# Side-chain changes in a minibinder against ETT1

The site considered here on Enhancer of translation termination 1 (ETT1) from Yarrowia lipolytica poses a problem of mixed chemistry. Its helices expose leucines and valines among acidic residues and lysines, and a binder has to cover nonpolar surface without stranding charged groups away from water.

Variants of a 120-residue helical minibinder were each compared with the best design so far. All structures and effects on binding were computed rather than measured, with each outcome reflecting how a predicted interface was rated.

Target sequence: MAKRPLGLNKANKSKKKKLDSAEKAEKAVAKEISPENDESAEPAPALTLDADEEDDMGQLESLYKNWTSSERDSPRILHGVVHECDSLLQKAKGEGLPARFHEIYAASLLDLAEFADKKKPVKKKKVKSDDVAPETSDMFVDAALERVETGLEQYPEDAGLLFVKSRALKQDIDEKMSAVSKEERKETAKKMISQLNKILEVFKLAQKHASTVTPAQLDVVEELIELSGALESVVKQSDISETTLVACEKFYNEILASEKDENTVKKAHRGVGTCKMIVADSLLDLLDDDDEDNDDTVELAKKNLKAAIEHFQKSETDEDGEFMVTLAETMIQYGNLFETESDDQKKWYGEAVKRLRQAQRLGVGKYDEMILELEDD

Starting binder sequence: SERIPELMKKLAKLLERIRQLAEKIEELAKEGDPETVRELHMAIHELEFALFLLAFALLALKRHGSPEAIEELEQLIERLEDLIQKLEELLEKGDPETIRELEQEIWELMREILELQRKL

The predicted pose of the binder on its target:
């Protein structure tokens, strides 16, 4: 199998973004996790002062909306949400709270984990106590899991709780994988495959009971694809990624068949396109360079890449330069599978150049050298 | 060895049949019952995915396959062909429940393909 004449470096951009976000989270965690500041801090309830005291859930929804509509870089908003959740829990005294209460509480605890310190040296199993405030990232995840299970005891089919559960279970894998030694990684990853399958089952159940699907809920599906690849690379077992791709592509296609919200539909098209790309890459990676009978396998890969391009084009906007680069990279990959200087190769390189120029006009990247290579010959 | 290239060629032909079905379903979507069209779209996507799972399994067998594994895979490919034919017959007369039954058969096929891959 010949190497692709790739010129775009997608991984370097993604790495740079991750590093910047991690540094910001560490600084915020160091400053925002002090328990003594909660009572003396200026509360953010001024944004919700118009809320009726008789409508406690309306007040909580308003506080949570301040977080979800923000830049999500200030844990003070989340501390306010959790404080209000604690207050409502005390008021309830043996009375049930609605499913939405448990969902907001668990989701807020999960979001707080991003700002918390990483776990301390190994302890035996944690003592589960509602009276102990979480302090480390793994403690926040555990608290969120406990809250979501409490909600599911009363509302076992609530889609919002089930979506939060899938988020929490995914984040729990991340915490467990980061905590183990290099020697323990393979055995721990094998155990996490069963938890990965549980996440997929929880997603299927959530989808079955969902009245709507939001773009934010689709983020977990993308994260599952990435996580399955990471676990597969550790375990060296090829069916892990394929099992996840089957479930994720099905979820995206169910969205496309039923959902009317334009942003959700576009994100689902991007999801299907990504799955198609991964299938094509996997087919091409399995080719034996010495085997001249590869033509049918290459043709299957070409059909997957064309399908990916078609889905990506349905999600394309004039405003998203980052995605134009993704689409251009896919078009280059597709063009690489045609004969050098063929009309088809020139066509698809030309389509990629159009997107790279537009991305540059939007201020995304510098592709002058790549464009020259694609137009040369 | 010669059987694997022939089976890969058969998968490529089956993919073309699936794409032709998808075109017919898009035409039916203009006037068809929304629930029926939804299930037809789902069945098409599931057939296409099953086909690619079979392609992955075929390529794995090139490296480590036994004659028994190749025969098992060939039977799974014939089941895919049968499921494609069933969907072709359901285009004009299928109701959502009958199409959902076909989807269950496609999912069973996919589970069997994944099980075969795990043995390799």
């Amino acid at each position: 199998m010949a190497k692709r004449p790739l010129g775009l470096n997608k991984a370097n951009k993604s790495k740079k973004k991750k590093l910047d976000s991690a540094e910001k989270a560490e600084k915020a965690v160091a400053k925002e996790i002090s328990p003594e500041n909660d009572e003396s801090a200026e509360p953010a309830p001024a944004l919700t002062l118009d809320a009726d005291e008789e409508d406690d859930m309306g007040q909580l929804e308003s506080l949570y909306k301040n977080w979800t509509s923000s830049e999500r870089d200030s844990p003070r908003i989340l501390h306010g949400v959790v404080h209000e959740c604690d207050s409502l829990l005390q008021k309830a005294k043996g009375e049930g709270l609605p499913a939405r209460f448990h969902e907001i509480y668990a989701a807020s605890l999960l979001d707080l984990a991003e700002f918390a310190d990483k776990k301390k040296p190994v302890k035996k199993k944690k003592v589960k106590s509602d009276d102990v405030a979480p302090e480390t990232s793994d403690m926040f995840v555990d608290a969120a899991l406990e809250r979501v299970e409490t909600g599911l005891e009363q509302y076992p089919e609530d889609a919002g709780l089930l979506f939060v559960k899938s988020r929490a279970l995914k984040q729990d894998i991340d915490e467990k994988m980061s905590a183990v030694s290099k020697e323990e990684r393979k055995e721990t990853a094998k155990k996490m495959i069963s938890q990965l399958n549980k996440i997929l089952e929880v997603f299927k159940l959530a989808q079955k009971h969902a009245s709507t699907v939001t773009p934010a809920q689709l983020d977990v599906v993308e994260e599952l694809i990435e996580l399955s690849g990471a676990l597969e690379s550790v375990v060296k077992q090829s069916d892990i990624s394929e099992t996840t791709l089957v479930a994720c592509e099905k979820f995206y296609n169910e969205i496309l068949a039923s959902e009317k919200d334009e942003n959700t539909v576009k994100k689902a098209h991007r999801g299907v396109g990504t799955c198609k790309m991964i299938v094509a890459d996997s087919l091409l990676d399995l080719l034996d360079d010495d085997d001249e009978d590869n033509d049918d396998t290459v043709e299957l890969a070409k059909k997957n890449l064309k399908a990916a391009i078609e889905h990506f084009q349905k999600s394309e906007t004039d405003e998203d330069g980052e995605f134009m680069v993704t689409l251009a990279e896919t078009m280059i990959q597709y063009g690489n599978l045609f004969e050098t200087e063929s009309d088809d190769q020139k066509k698809w390189y030309g389509e990629a150049v159009k997107r790279l120029r537009q991305a540059q006009r939007l201020g995304v990247g510098k592709y002058d050298e790549m464009i020259l290579e694609l137009e040369d010959d | 060895s010669e059987r694997i290239p022939e089976l890969m060629k058969k998968l490529a032909k089956l993919l073309e049949r699936i794409r032709q079905l998808a075109e017919k379903i898009e035409e039916l979507a203009k006037e068809g019952d929304p629930e029926t069209v939804r299930e037809l779209h789902m069945a098409i996507h599931e057939l296409e995915f099953a086909l690619f799972l079979l392609a992955f399994a075929l390529l794995a067998l090139k490296r480590h396959g036994s004659p028994e594994a190749i025969e098992e895979l060939e039977q799974l490919i014939e089941r895919l062909e049968d499921l494609i034919q069933k969907l072709e017959e359901l285009l004009e007369k299928g109701d959502p429940e009958t199409i959902r039954e076909l989807e269950q058969e496609i999912w069973e096929l996919m589970r069997e393909i994944l099980e075969l891959q795990r043995k390799l």

## A12F

The first candidate, with A12F in binder helix 1, scored below the starting design and was set aside. Neither could be placed reliably on the target, so contacts offered no explanation.

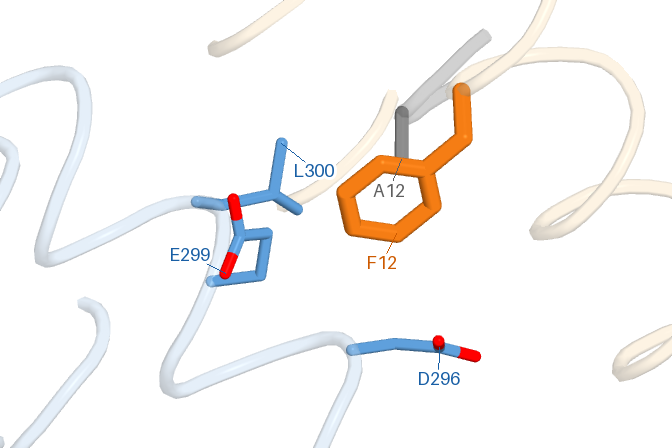
A12F near target D296, E299 and L300, with the old side chain in gray, the new one in orange and target residues in blue. Dashes in these pictures mark polar contacts in a single prediction; some don't hold up in repeat predictions, and the text doesn't count them.

## A12M

A12M, at the same position, was predicted to strengthen binding. The binder now took up a well-defined position, with M12 against target D296, E299 and L300. Flexible methionine plausibly reached the leucine and the methylene groups of the acidic side chains, where alanine was too short. This candidate became the best design so far.

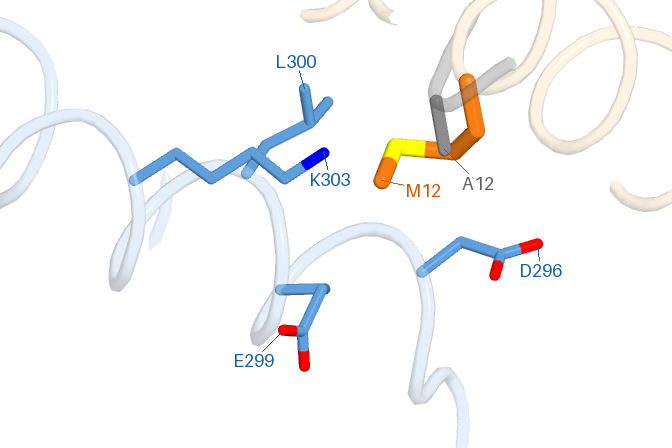
A12M with target D296, E299, L300 and K303.

## M8L/K62L

M8L/K62L was expected to be a much weaker binder and was dropped. In helix 1, M8 had rested against target D296, while K62 in helix 2 had formed a salt bridge with D291 in a target loop. With both leucines present, the binder's placement became uncertain. The lost charge, the branched side chain at position 8, or both could have been responsible.

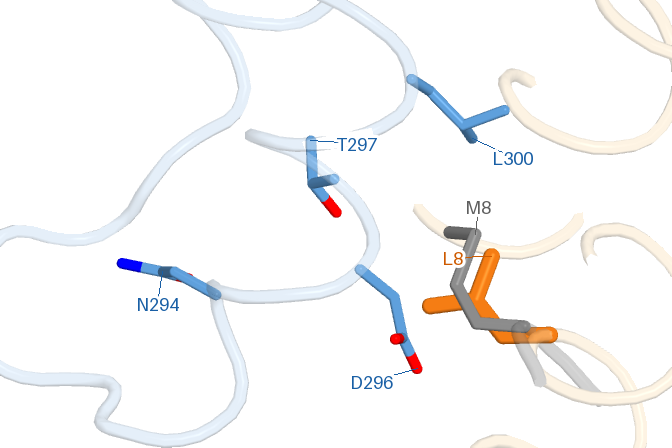
M8L with target N294, D296, T297 and L300.

## M8T/F49D

M8T/F49D scored far below the best design so far and was not kept. M8 had touched target D296, and F49 in helix 2 had covered target L245, V246 and E249, but the candidate had no dependable binding geometry. Aspartate would put a negative charge beside nonpolar residues and a glutamate, a likely penalty, although its effect could not be separated from that of M8T.

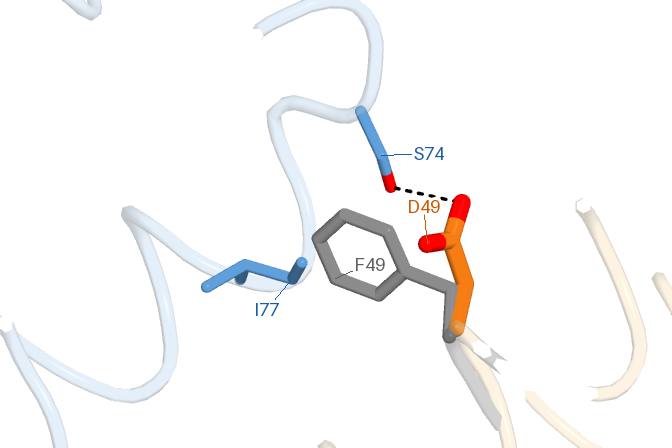
F49D with target S74 and I77, the previous binder superimposed on the new pose.

## L53Q

The single mutation L53Q in helix 2 was predicted to weaken binding greatly. L53 had lain against target E242 and V246, and with glutamine the complex was no longer modelled with confidence. A polar amide was probably a poor substitute for leucine next to the valine. L53 was retained.

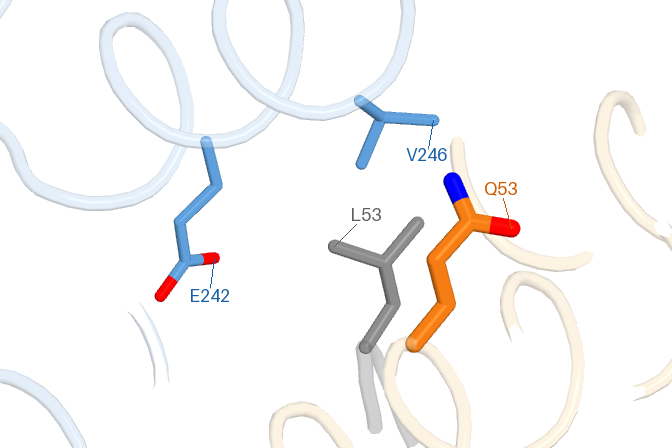
L53Q with target E242 and V246.

## M8R

M8R gave a far poorer predicted binder and was discarded. The contact between M8 and target D296 might have suggested room for a salt bridge, yet the arginine variant had no reliable placement. Methionine may have supplied a shape or a nonpolar support for helix 1 that arginine could not, though the contacts did not establish this.

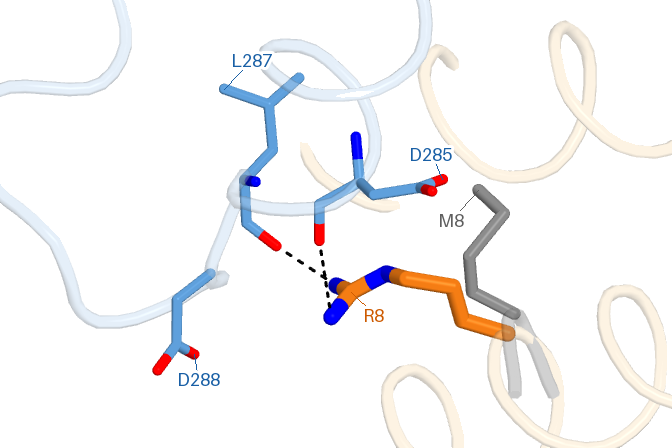
M8R with target D285, L287 and D288, the previous binder superimposed on the new pose.

## P5R/F49W/F52I

The P5R/F49W/F52I candidate was predicted to bind much more tightly. In helix 1, P5 had only grazed target D296, whereas R5 formed a salt bridge with target D293. In helix 2, W49 kept the phenylalanine's contacts with target L245, V246 and E249, extended to V279 and hydrogen-bonded to E249. The smaller I52 still met target V279 but gave up L300 and N304.

Tryptophan appeared well suited to this patch, offering a broad ring to the nonpolar residues and an NH group to the glutamate. Removing proline may also have steadied helix 1. No mutation could be credited alone, and all three were carried forward.

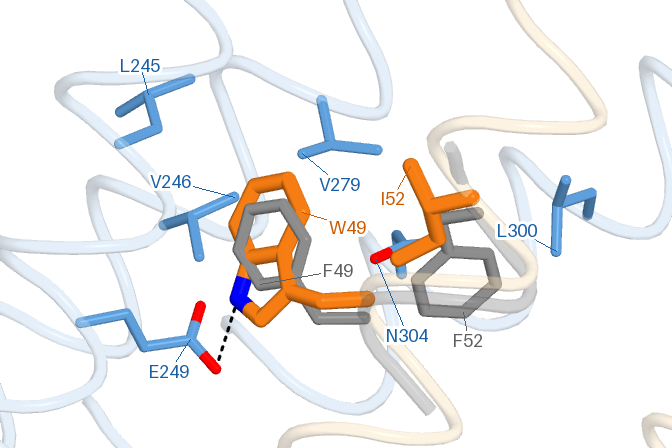
F49W/F52I with target L245, V246, E249, V279, L300 and N304.

## M12Y/E48Q

M12Y/E48Q was predicted to bind more weakly and was not adopted. Y12 kept contact with target E299 and hydrogen-bonded to target K303, but lost methionine's contacts with D296 and L300. Binder position 48 only brushed target K276 before and after. Elsewhere, binder R5 and K9 gained polar contacts, binder M42 left target K250, and binder R19 approached the like charge of target K303. Lost packing and repulsion may have outweighed the gains.

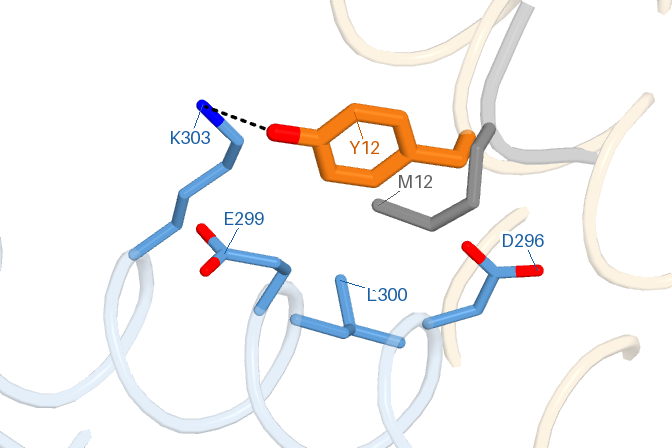
M12Y with target D296, E299, L300 and K303.

## M12W/A60H

M12W/A60H scored about level with the best design so far, which stayed in place. W12 preserved the contacts with target D296, E299 and L300, so a large ring could evidently be accommodated here. In helix 2, H60 reached target L286, where alanine had made no consistent contact. Gains elsewhere, including a salt bridge from binder E48 to target K303, were perhaps offset by lost packing at binder M8 and M42.

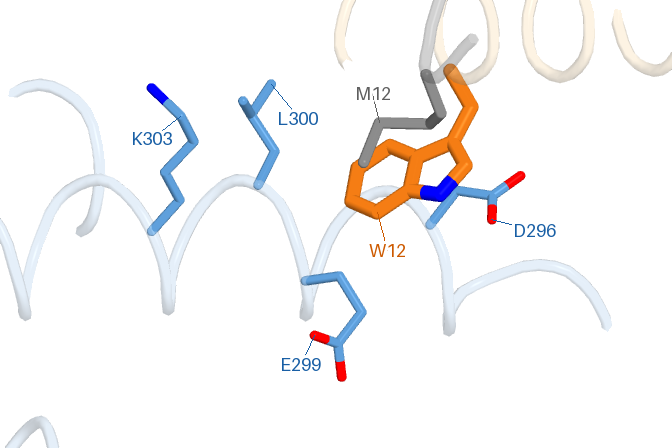
M12W with target D296, E299, L300 and K303.

## A60H/R118L

Predicted binding was essentially unchanged by A60H/R118L, and neither mutation was kept. H60 touched target L286 and hydrogen-bonded to target S238. In helix 4, L118 stayed against target D239 but could not reproduce arginine's salt bridge. Binder R38 gained a salt bridge to target E254, while binder E46 lost one to target K250. These exchanges may have roughly cancelled.

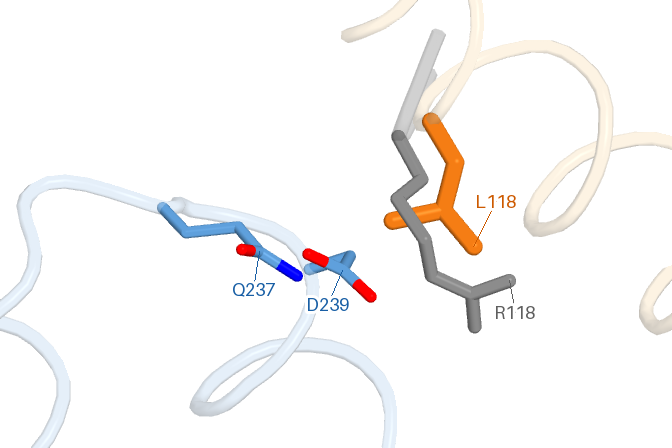
R118L with target Q237 and D239.

## R19E/A60R

R19E/A60R was expected to be a stronger binder and became the best design so far. Neither original residue had engaged the target consistently. E19 in helix 1 now formed a salt bridge with target K303, while R60 paired with target E242 and lay against L286. Binder L51 also gained contact with target L300, and binder M42 lost contact with target K250. Each mutation placed an opposite charge beside a target side chain, a plausible source of the gain, though their shares were not resolved.

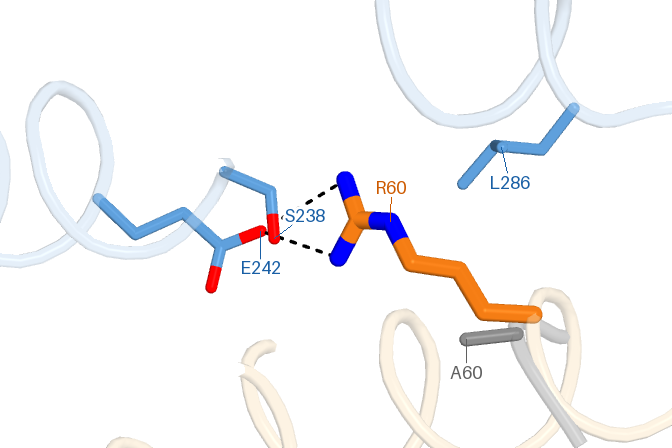
A60R with target S238, E242 and L286.

## K9N/M12R

K9N/M12R, both in helix 1, scored slightly below the best design so far and was left behind. N9 hydrogen-bonded to target D296, which lysine had scarcely reached. R12 formed salt bridges with target D296 and E299 but lost methionine's contact with L300, and packing was also lost at binder M8 and L114. The new polar interactions apparently did not quite repay these losses.

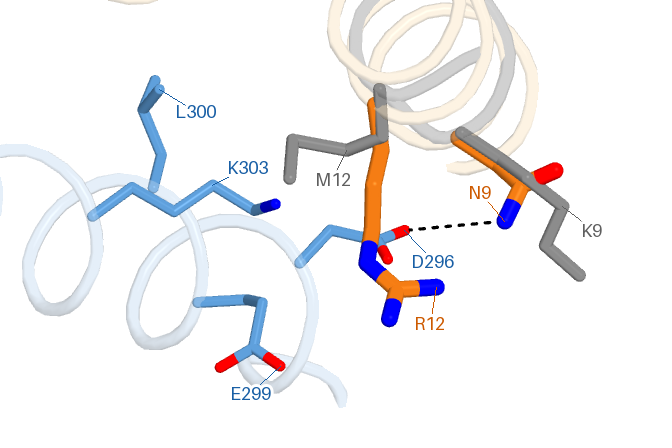
K9N/M12R with target D296, E299, L300 and K303.

## R38F/F56Y/K62Y

R38F/F56Y/K62Y, all in helix 2, was predicted to bind about equally well and was not carried forward. F38 kept contact with target A257 and added E254. Y56 retained most of the phenylalanine's neighbours but lost target V279. Y62 replaced the salt bridge to target D291 with a hydrogen bond and packing. With some packing also lost at binder M8, M42 and L53, the changes seemed to redistribute contacts without net benefit.

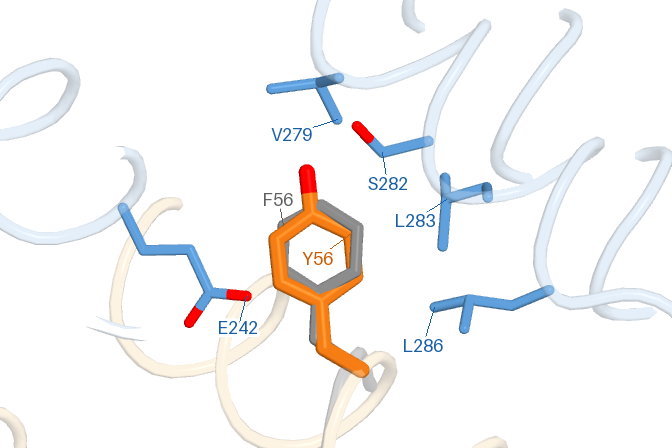
F56Y with target E242, V279, S282, L283 and L286.

## W49I/F56H/L114K

W49I/F56H/L114K was predicted to weaken binding sharply and was rejected. I49 touched target K250 but lost L245, V279 and the hydrogen bond to E249. H56 hydrogen-bonded to target E242 and S282 while losing V279 and L286. In helix 4, L114 had sat against target D239 and T243, whereas K114 only skimmed N197 and T243. The salt bridge from binder E48 to target K276 also disappeared. Reduced nonpolar coverage was the likely cause, although no single mutation could be blamed.

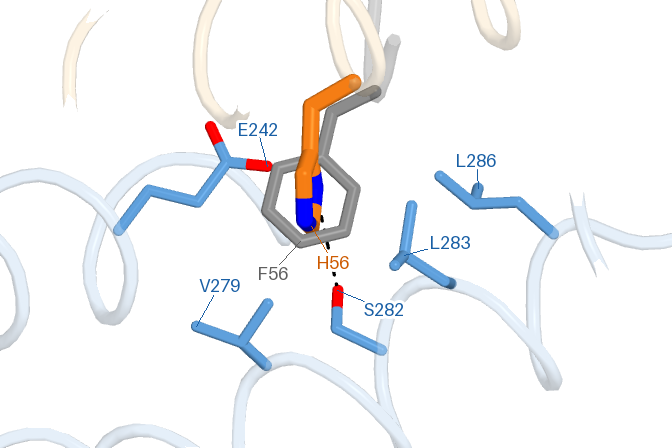
F56H with target E242, V279, S282, L283 and L286.

## P5R/A12M/R19E/F49W/F52I/A60R

The best design overall combined these six mutations. It was a far better predicted binder than the start, with a confidently modelled interface.

Final binder sequence: SERIRELMKKLMKLLERIEQLAEKIEELAKEGDPETVRELHMAIHELEWALILLAFALLRLKRHGSPEAIEELEQLIERLEDLIQKLEELLEKGDPETIRELEQEIWELMREILELQRKL

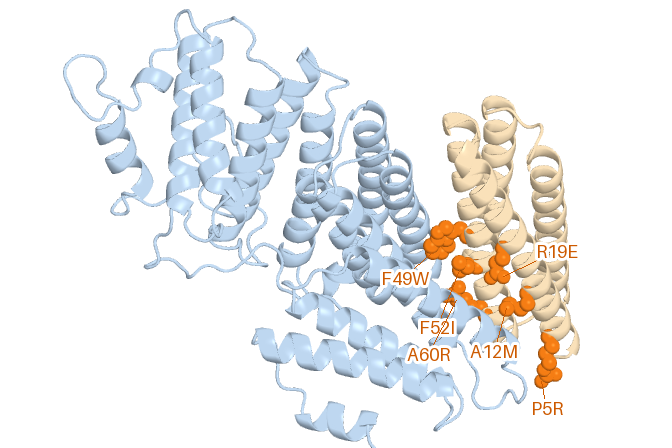
The final complex, with the target in pale blue, the binder in pale orange and side chains that differ from the start as orange spheres.

The predictions favored a nonpolar centre on binder helix 2, with large rings at W49 and F56 and aliphatic side chains at I52 and L53, together covering target L245, V246, V279, L283 and L286. Binder W107, M110 and L114 extended this surface from helix 4. On helix 1, methionine was favored at position 8 and at position 12, where it reached target L300. Tryptophan at 12 was tolerated alongside A60H.

Around this centre, the favored design matched charges: binder R5 and K62 with target D291, R60 with target E242, R118 with target D239, and binder E19, E46 and E48 with target K303, K250 and K276, respectively.

The predictions argued against replacing binder M8 or making L53 polar, and against combinations that put smaller or more polar side chains at position 49 or histidine at 56. Added salt bridges and hydrogen bonds fared best where the old side chain had contributed little or where nonpolar contact was preserved, and poorly where they displaced it.